The target is peptide methionine sulfoxide reductase MsrB, an enzyme that repairs oxidized methionine in proteins. Its sequence: MTDPAPTLRSASGFDLTPPDDREREALEADLSPEEKRVLLAHGTEAPFCGVLLGEKRAGVFCCRECGLPLFRAGTKFESGTGWPSFTQPVDEAHVTAITDRSYGMVRTETQCARCGSHQGHVFPDGPPPTGLRYCINSVALTFVPEGEALPDPLGRGDGTA

The site is mostly loops, where exposed aromatic side chains sit among polar and charged groups. The binder, a 67-residue miniprotein, meets it mainly through helix 3. Its starting sequence: PKSEVERLYERAMRIIREHRIGSVKPEHLENLMRRYREGEISELLMKYFLEPVLIYLYEELERRAQQ

Here is the predicted structure of the unmutated complex.
Amino acid sequence: MTDPAPTLRSASGFDLTPPDDREREALEADLSPEEKRVLLAHGTEAPFCGVLLGEKRAGVFCCRECGLPLFRAGTKFESGTGWPSFTQPVDEAHVTAITDRSYGMVRTETQCARCGSHQGHVFPDGPPPTGLRYCINSVALTFVPEGEALPDPLGRGDGTA
Amino acid sequence: PKSEVERLYERAMRIIREHRIGSVKPEHLENLMRRYREGEISELLMKYFLEPVLIYLYEELERRAQQ
Repeated sequence: MTDPAPTLRSASGFDLTPPDDREREALEADLSPEEKRVLLAHGTEAPFCGVLLGEKRAGVFCCRECGLPLFRAGTKFESGTGWPSFTQPVDEAHVTAITDRSYGMVRTETQCARCGSHQGHVFPDGPPPTGLRYCINSVALTFVPEGEALPDPLGRGDGTA
Repeated sequence: PKSEVERLYERAMRIIREHRIGSVKPEHLENLMRRYREGEISELLMKYFLEPVLIYLYEELERRAQQ
């Protein structure tokens, strides 16, 4: 009889252990000022300007900061709203939901579950099958074409898209 | 009385034009508002589009005030 699986590993097999302080410093040092504004300071990128808005290739959208896979291209859809939109994450455990009350509005923030970086928001106005729209900043993601190596800045042995 | 969508739209357009925010094209908002008025876009989607646009605009004004 084997020990139970680690509690910090997702059903998809990814290590969700948060980066420690040294790892976090290294990840943050690799970010541009705009990436820091969005990922670390909860900023919103301008609508219709993100480079991933029109990305249609098969593959995976990973957290720009820590490399965790967050969204699969097959769930991306054209919402007309000027930000990349997805119907669901690759794994529900890879994102967290936080109530956001900024500017007198109530929204549900989406964060990377591993590093806590700000990704965007989720809305209940999406299409089938989920009825959800994950509205995500392009600068918060790295696109990895199908079959290519996933980013692995934490040395966790992640794999291929 | 103005709807929430109309109030959000007017506020966004005012900020864009008065502060000359070049990173947001008013034509995009005008097109979506037209489609909303024609019944092609739901009130809920318009609200959830306009709210993050306003957040972006407020963030841009805050950044400019810090320079």

None of these binders has been made or assayed; all structures and outcomes are computed. Each mutant is built on the incumbent, the best design so far, and replaces it only by ranking higher.

Phe49Asp changes a helix 3 residue that rests against the target's Phe48, Thr81 and Trp83. The mutant ranks lower than the starting design. It cannot be placed reliably on the target, probably because a carboxylate is a poor partner for this largely aromatic patch.

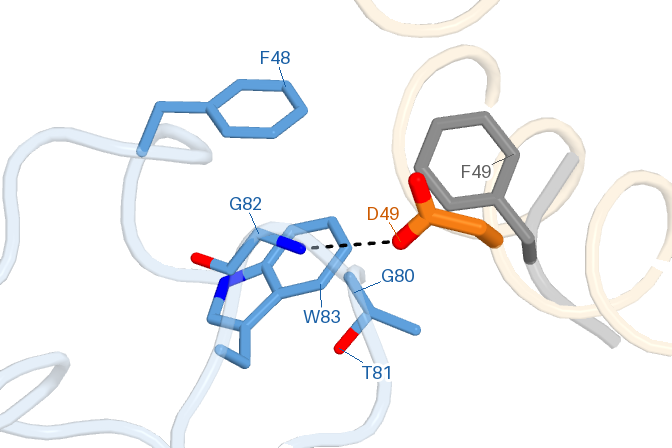
Phe49Asp, with the old side chain gray, the new one orange, and target residues including Phe48, Thr81 and Trp83 blue. Throughout, dashed lines are the polar contacts of just the one model drawn; some don't hold up in repeat predictions, and the text doesn't count them.

Tyr56Met, two turns along, replaces a ring lying across the target loop from Thr44 to Pro47. It scores below the starting design. No dependable binding mode emerges, suggesting that a flexible chain cannot stand in for the flat ring.

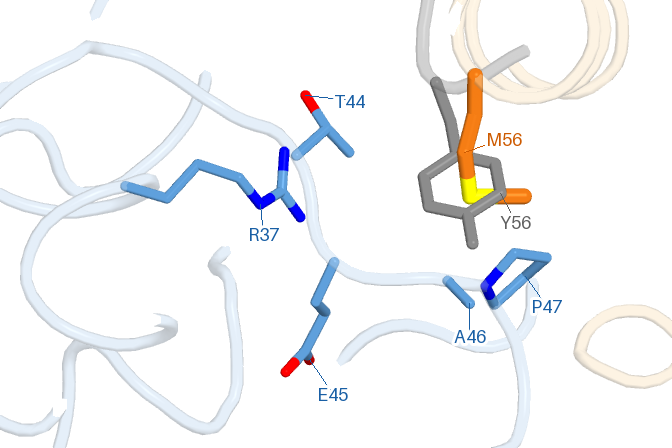
Tyr56Met beside target Arg37 and the Thr44 to Pro47 loop.

Phe49Leu puts an aliphatic side chain where the ring meets target Phe48, Thr81 and Trp83. This mutant ranks lower. Its placement is uncertain, so hydrophobicity alone seems insufficient here.

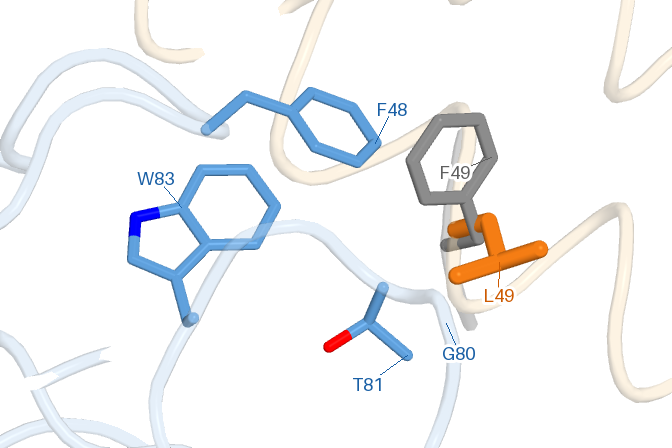
Phe49Leu with target Phe48, Thr81 and Trp83.

Tyr48His alters the helix 3 residue that touches target Phe123, Pro124 and Asp125. It ranks higher and becomes the incumbent. Histidine stays against Phe123 and Asp125 and adds a hydrogen bond to the latter, while its Pro124 contact lapses, as does that between binder Tyr56 and target Pro47. The new bond may account for the gain in this background.

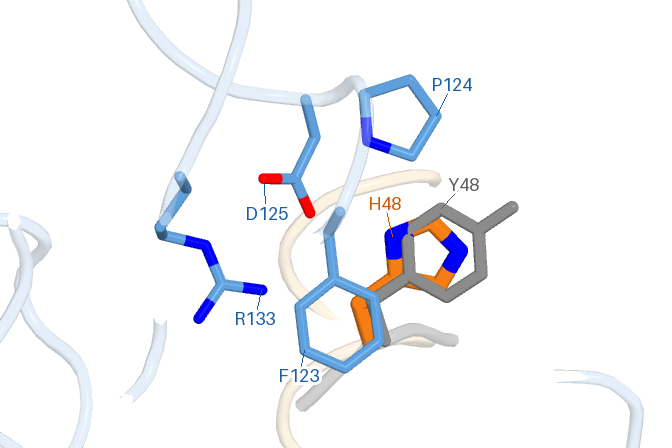
Tyr48His with target Phe123, Pro124 and Asp125.

Leu45Tyr enlarges a residue early in helix 3 that now lies against target Thr81 and Arg133. The mutant scores below the incumbent. Tyrosine keeps both partners, reaches target Asp125 and hydrogen-bonds to the backbone of target Ser79, but binder Leu44 loses Asp125. The bulkier ring may displace its neighbour.

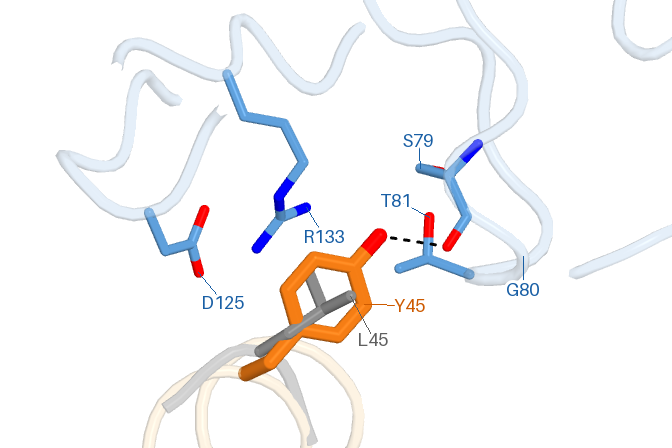
Leu45Tyr among target Ser79, Thr81, Asp125 and Arg133.

Ser23Leu falls in a binder loop, where serine only grazes target Ala46. The ranking is essentially unchanged, and serine stays. Leucine settles against target Ala46 and Cys49, but this peripheral contact apparently adds little.

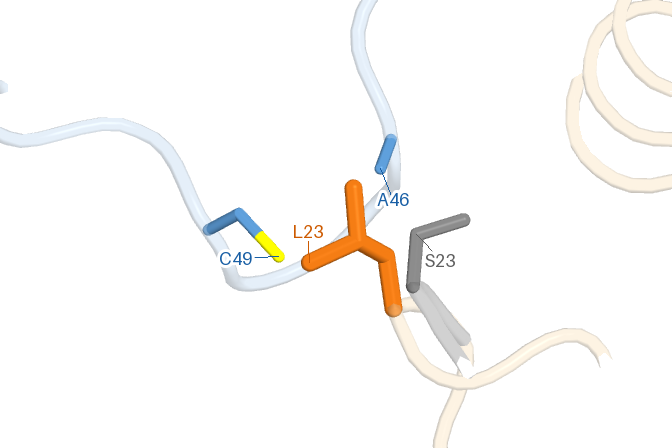
Ser23Leu near target Ala46 and Cys49.

Phe49Leu recurs, now beside binder His48, removing the ring that contacts target Phe48, Thr81 and Trp83. It ranks lower. Leucine retains only Thr81, and although binder Tyr56 regains target Pro47, the loss of both aromatic partners likely matters more.

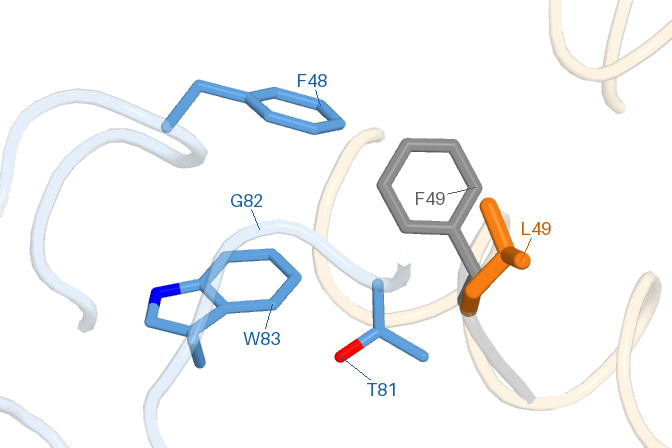
Phe49Leu facing target Phe48, Thr81, Gly82 and Trp83.

Ile55Val trims one carbon from a helix 3 side chain lodged against target Tyr103 and Met105. The mutant scores far above the incumbent and takes its place. Valine keeps the same partners, and binder His48 picks up target Pro124. The helix may seat more comfortably, but the contacts do not explain so large a gain.

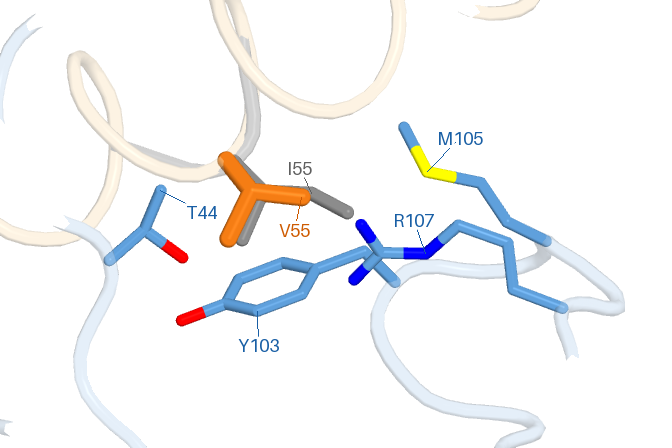
Ile55Val with target Tyr103, Met105 and Arg107.

Tyr56Arg brings a positive charge to the position covering target Thr44 through Pro47. It ranks far lower. The binder has no reliable placement, plausibly because arginine lacks the ring that fits this loop.

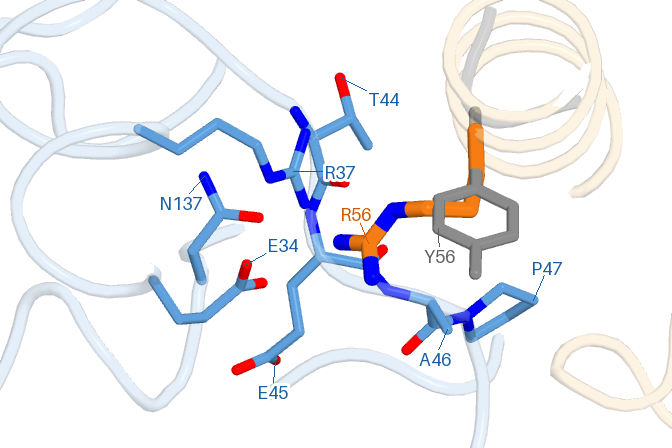
Tyr56Arg, laid onto the incumbent's pose, near target Glu34, Arg37 and Thr44 to Pro47.

Tyr56Glu puts a negative charge in place of the same ring on target Thr44 through Pro47. The result falls far below the incumbent, again without a trustworthy pose. Since both charges and neutral methionine lose, the missing ring is the likeliest common cause.

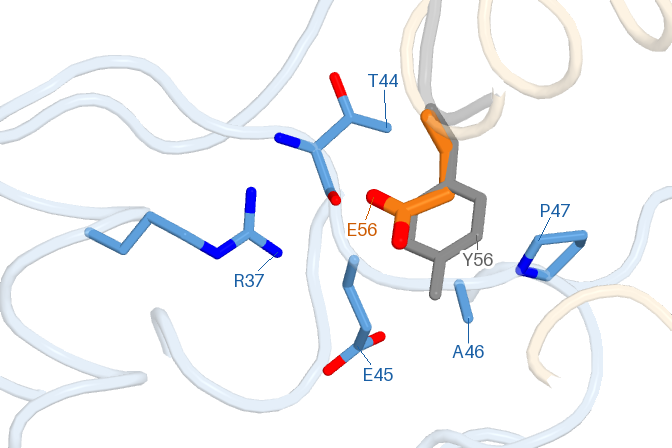
Tyr56Glu, laid onto the incumbent's pose, near target Arg37 and Thr44 to Pro47.

Tyr58Asp shortens a residue late in helix 3 that leans on target Tyr103. This mutant ranks far lower. Aspartate hardly reaches Tyr103, while binder His48 and Val55 lose target Pro124 and Met105, respectively. Its short reach, charge and poor helix propensity could all unsettle the interface.

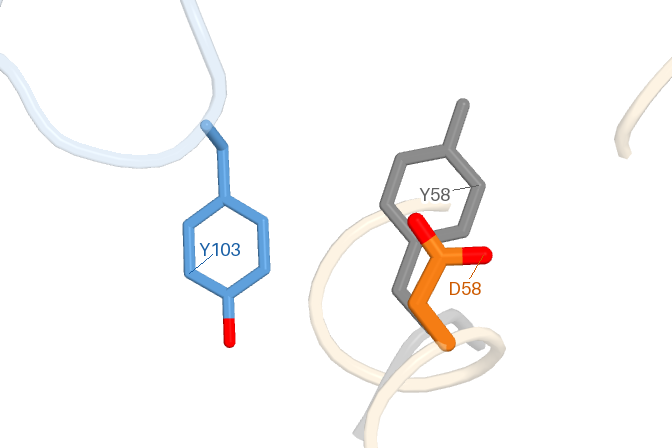
Tyr58Asp next to target Tyr103.

Leu45Tyr returns on the Val55 background, where leucine touches target Thr81, Asp125 and Arg133. It scores below the incumbent. The bond to the target's Ser79 backbone reappears, but binder Leu44 loses target Asp125 and binder Val53 loses target Pro47. The ring again seems to cost packing elsewhere.

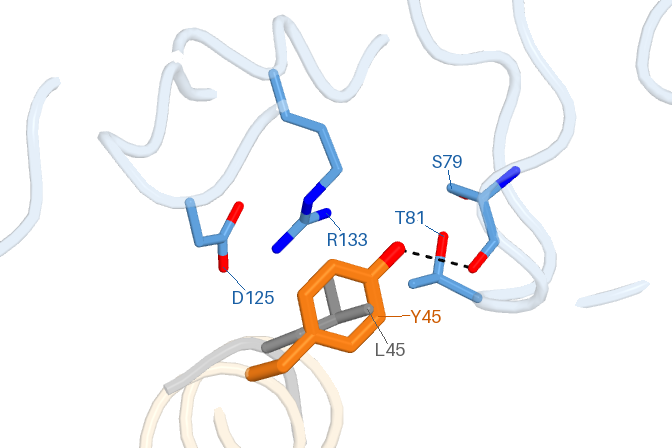
Leu45Tyr with target Ser79, Thr81, Asp125 and Arg133.

Glu59Gln neutralizes a helix 3 residue that forms a salt bridge with target Arg37, touches Gly43 and hydrogen-bonds to the Thr44 backbone. The mutant ranks higher and is carried forward. Glutamine hydrogen-bonds to target Arg37 and Tyr103 and to the backbone of His42 and Thr44. An amide can donate as well as accept, which probably suits this loop better than a carboxylate does.

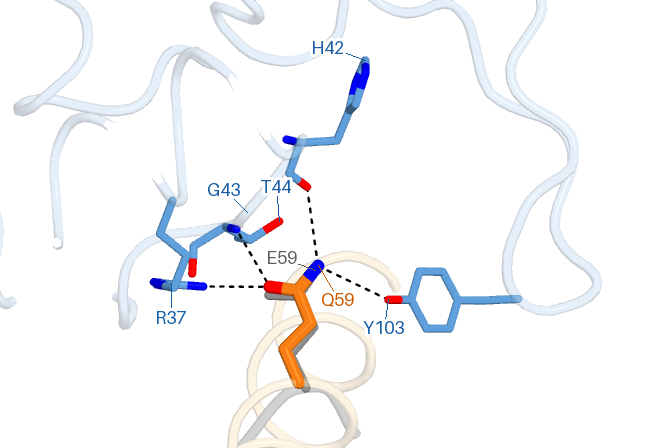
Glu59Gln among target Arg37, His42, Gly43, Thr44 and Tyr103.

Gln59Ile+Glu62Arg replaces that hydrogen-bonding amide along with a glutamate, one turn on, that only brushes target Tyr103. The pair scores far below the incumbent. No convincing pose remains. Isoleucine cannot make the amide's bonds, and arginine might be repelled by target Arg37, but their effects cannot be separated.

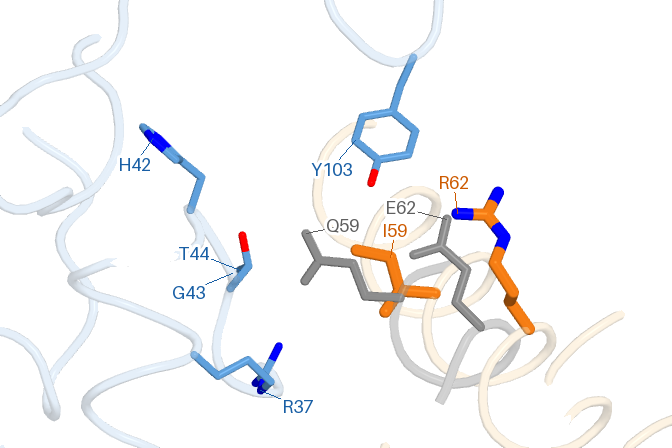
Gln59Ile+Glu62Arg with target Arg37, His42, Thr44 and Tyr103.

His48Tyr restores the original residue where histidine touches target Phe123 and Pro124 and hydrogen-bonds to Asp125. It ranks about level, so histidine remains. Tyrosine contacts the same residues without the hydrogen bond, suggesting that histidine's earlier advantage depends on the surrounding sequence.

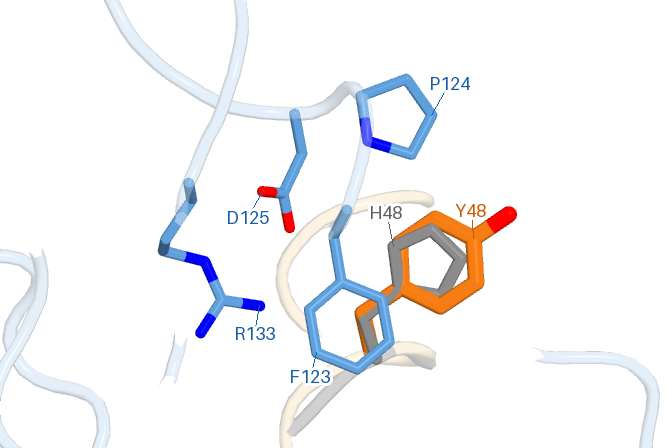
His48Tyr beside target Phe123, Pro124 and Asp125.

Pro52Tyr+Val55Leu enlarges two residues in the middle of helix 3, where proline touches target Trp83 and valine touches target Tyr103 and Met105. The mutant ranks higher, and both substitutions enter the incumbent. Tyr52 keeps Trp83, extends to target Thr44, Arg107, His121, Phe123 and Cys135, and hydrogen-bonds to His121. Leu55 keeps Tyr103 and trades Met105 for Arg107. Binder His48, Tyr56 and Tyr58 gain packing, while binder Val53 leaves target Pro47 and binder Gln59 loses its bonds to Arg37 and Tyr103. Filling a pocket and removing a helical proline could both help, though neither substitution is tested alone.

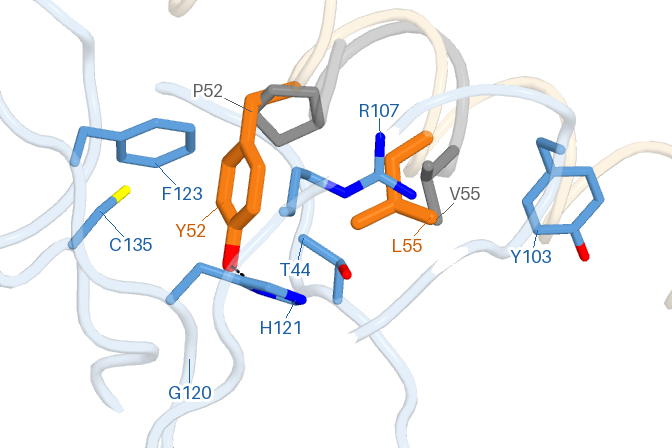
Pro52Tyr+Val55Leu among target Tyr103, Arg107, His121, Phe123 and Cys135.

Leu45Tyr+Gln59Met changes the leucine on target Thr81, Asp125 and Arg133 and the glutamine bonded to target His42 and Thr44. It scores below the incumbent. Tyr45 again bonds to the target's Ser79 backbone, while Met59 touches target Gly43 and Tyr103 without hydrogen bonds. Binder Leu44, Phe49 and Tyr52 lose target Asp125, Phe48 and Arg107, respectively. Because Leu45Tyr also loses alone, methionine's share is unclear.

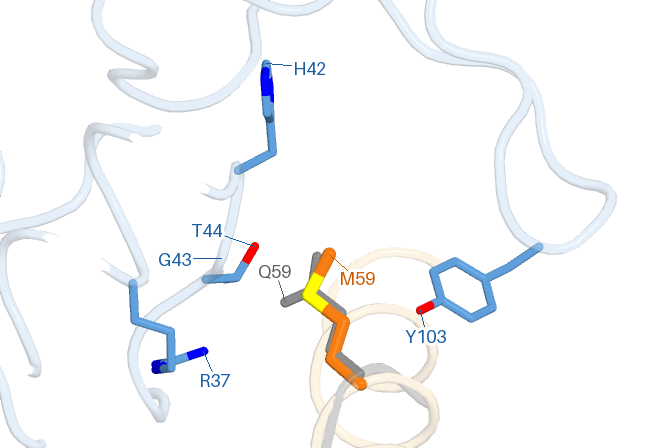
Gln59Met with target His42, Gly43, Thr44 and Tyr103.

Tyr58Gln exchanges the ring now resting on target Tyr103 and Met105 for an amide. The mutant roughly ties, and tyrosine is kept. Glutamine retains Tyr103, binder Leu32 reaches target Gly80, and the backbone of binder Glu51 bonds to target Arg107. Unlike aspartate, a longer neutral residue appears adequate here.

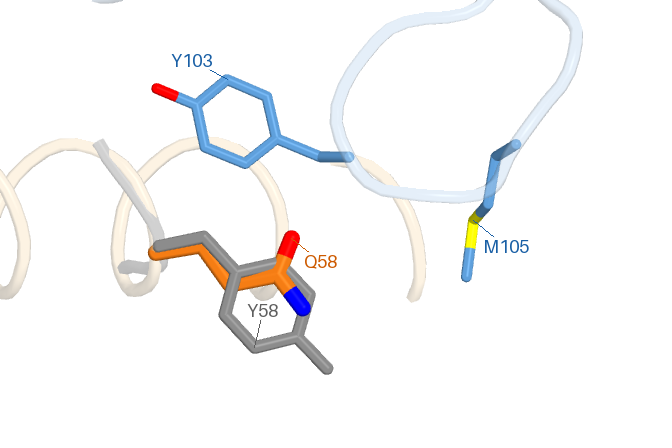
Tyr58Gln near target Tyr103 and Met105.

Leu55Ile moves the branch point of the side chain touching target Tyr103 and Arg107. It ranks far lower. Isoleucine keeps both and adds target Met105, but binder Tyr52 loses Arg107, binder Tyr58 loses Met105, and binder Gln59 loses a hydrogen bond to target Thr44. Valine also branches next to the backbone, so the trouble may be that branching combined with isoleucine's extra length.

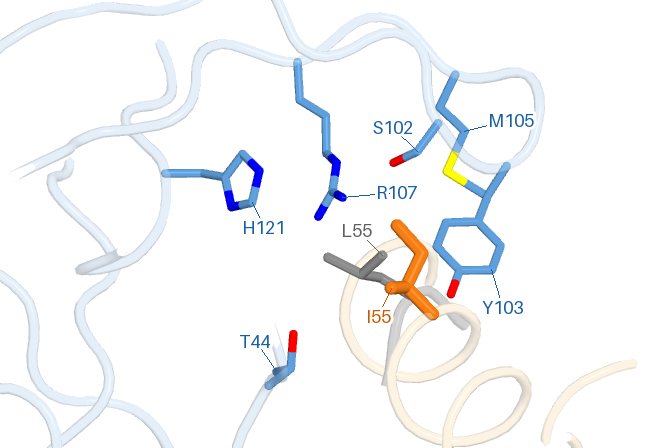
Leu55Ile with target Thr44, Tyr103, Met105 and Arg107.

The best design is Tyr48His+Pro52Tyr+Ile55Leu+Glu59Gln, which ranks far higher than the start and has a confidently predicted interface. Its sequence: PKSEVERLYERAMRIIREHRIGSVKPEHLENLMRRYREGEISELLMKHFLEYVLLYLYQELERRAQQ

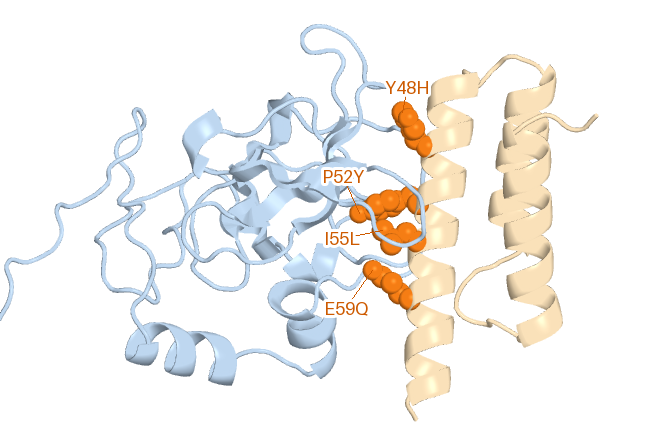
The final complex, with the target pale blue, the binder pale orange, and side chains that differ from the start as orange spheres.

Against this target, the predictions favor a helix with an aromatic centre: binder Phe49 on target Phe48 and Trp83, and binder Tyr56 across the target's Thr44 to Pro47 loop. They also favor binder Tyr52 reaching target His121 and Cys135, at least when paired with Leu55. Binder position 55, beside target Tyr103, does well with valine alongside Pro52 or leucine alongside Tyr52.

Around that centre, the preferred binder residue at 59 is glutamine, which bonds to the backbone of target His42 and Thr44. Position 48 takes a ring against target Phe123 and Asp125, with histidine matching or beating tyrosine. Position 58 needs enough reach to meet target Tyr103, which tyrosine and glutamine both supply, and position 45 fares better with leucine than tyrosine. The predictions disfavor isoleucine at 55, aspartate at 58, and every tested replacement of the rings at 49 and 56. Hydrophobic residues at 59 also look unpromising, although they appear only alongside other substitutions.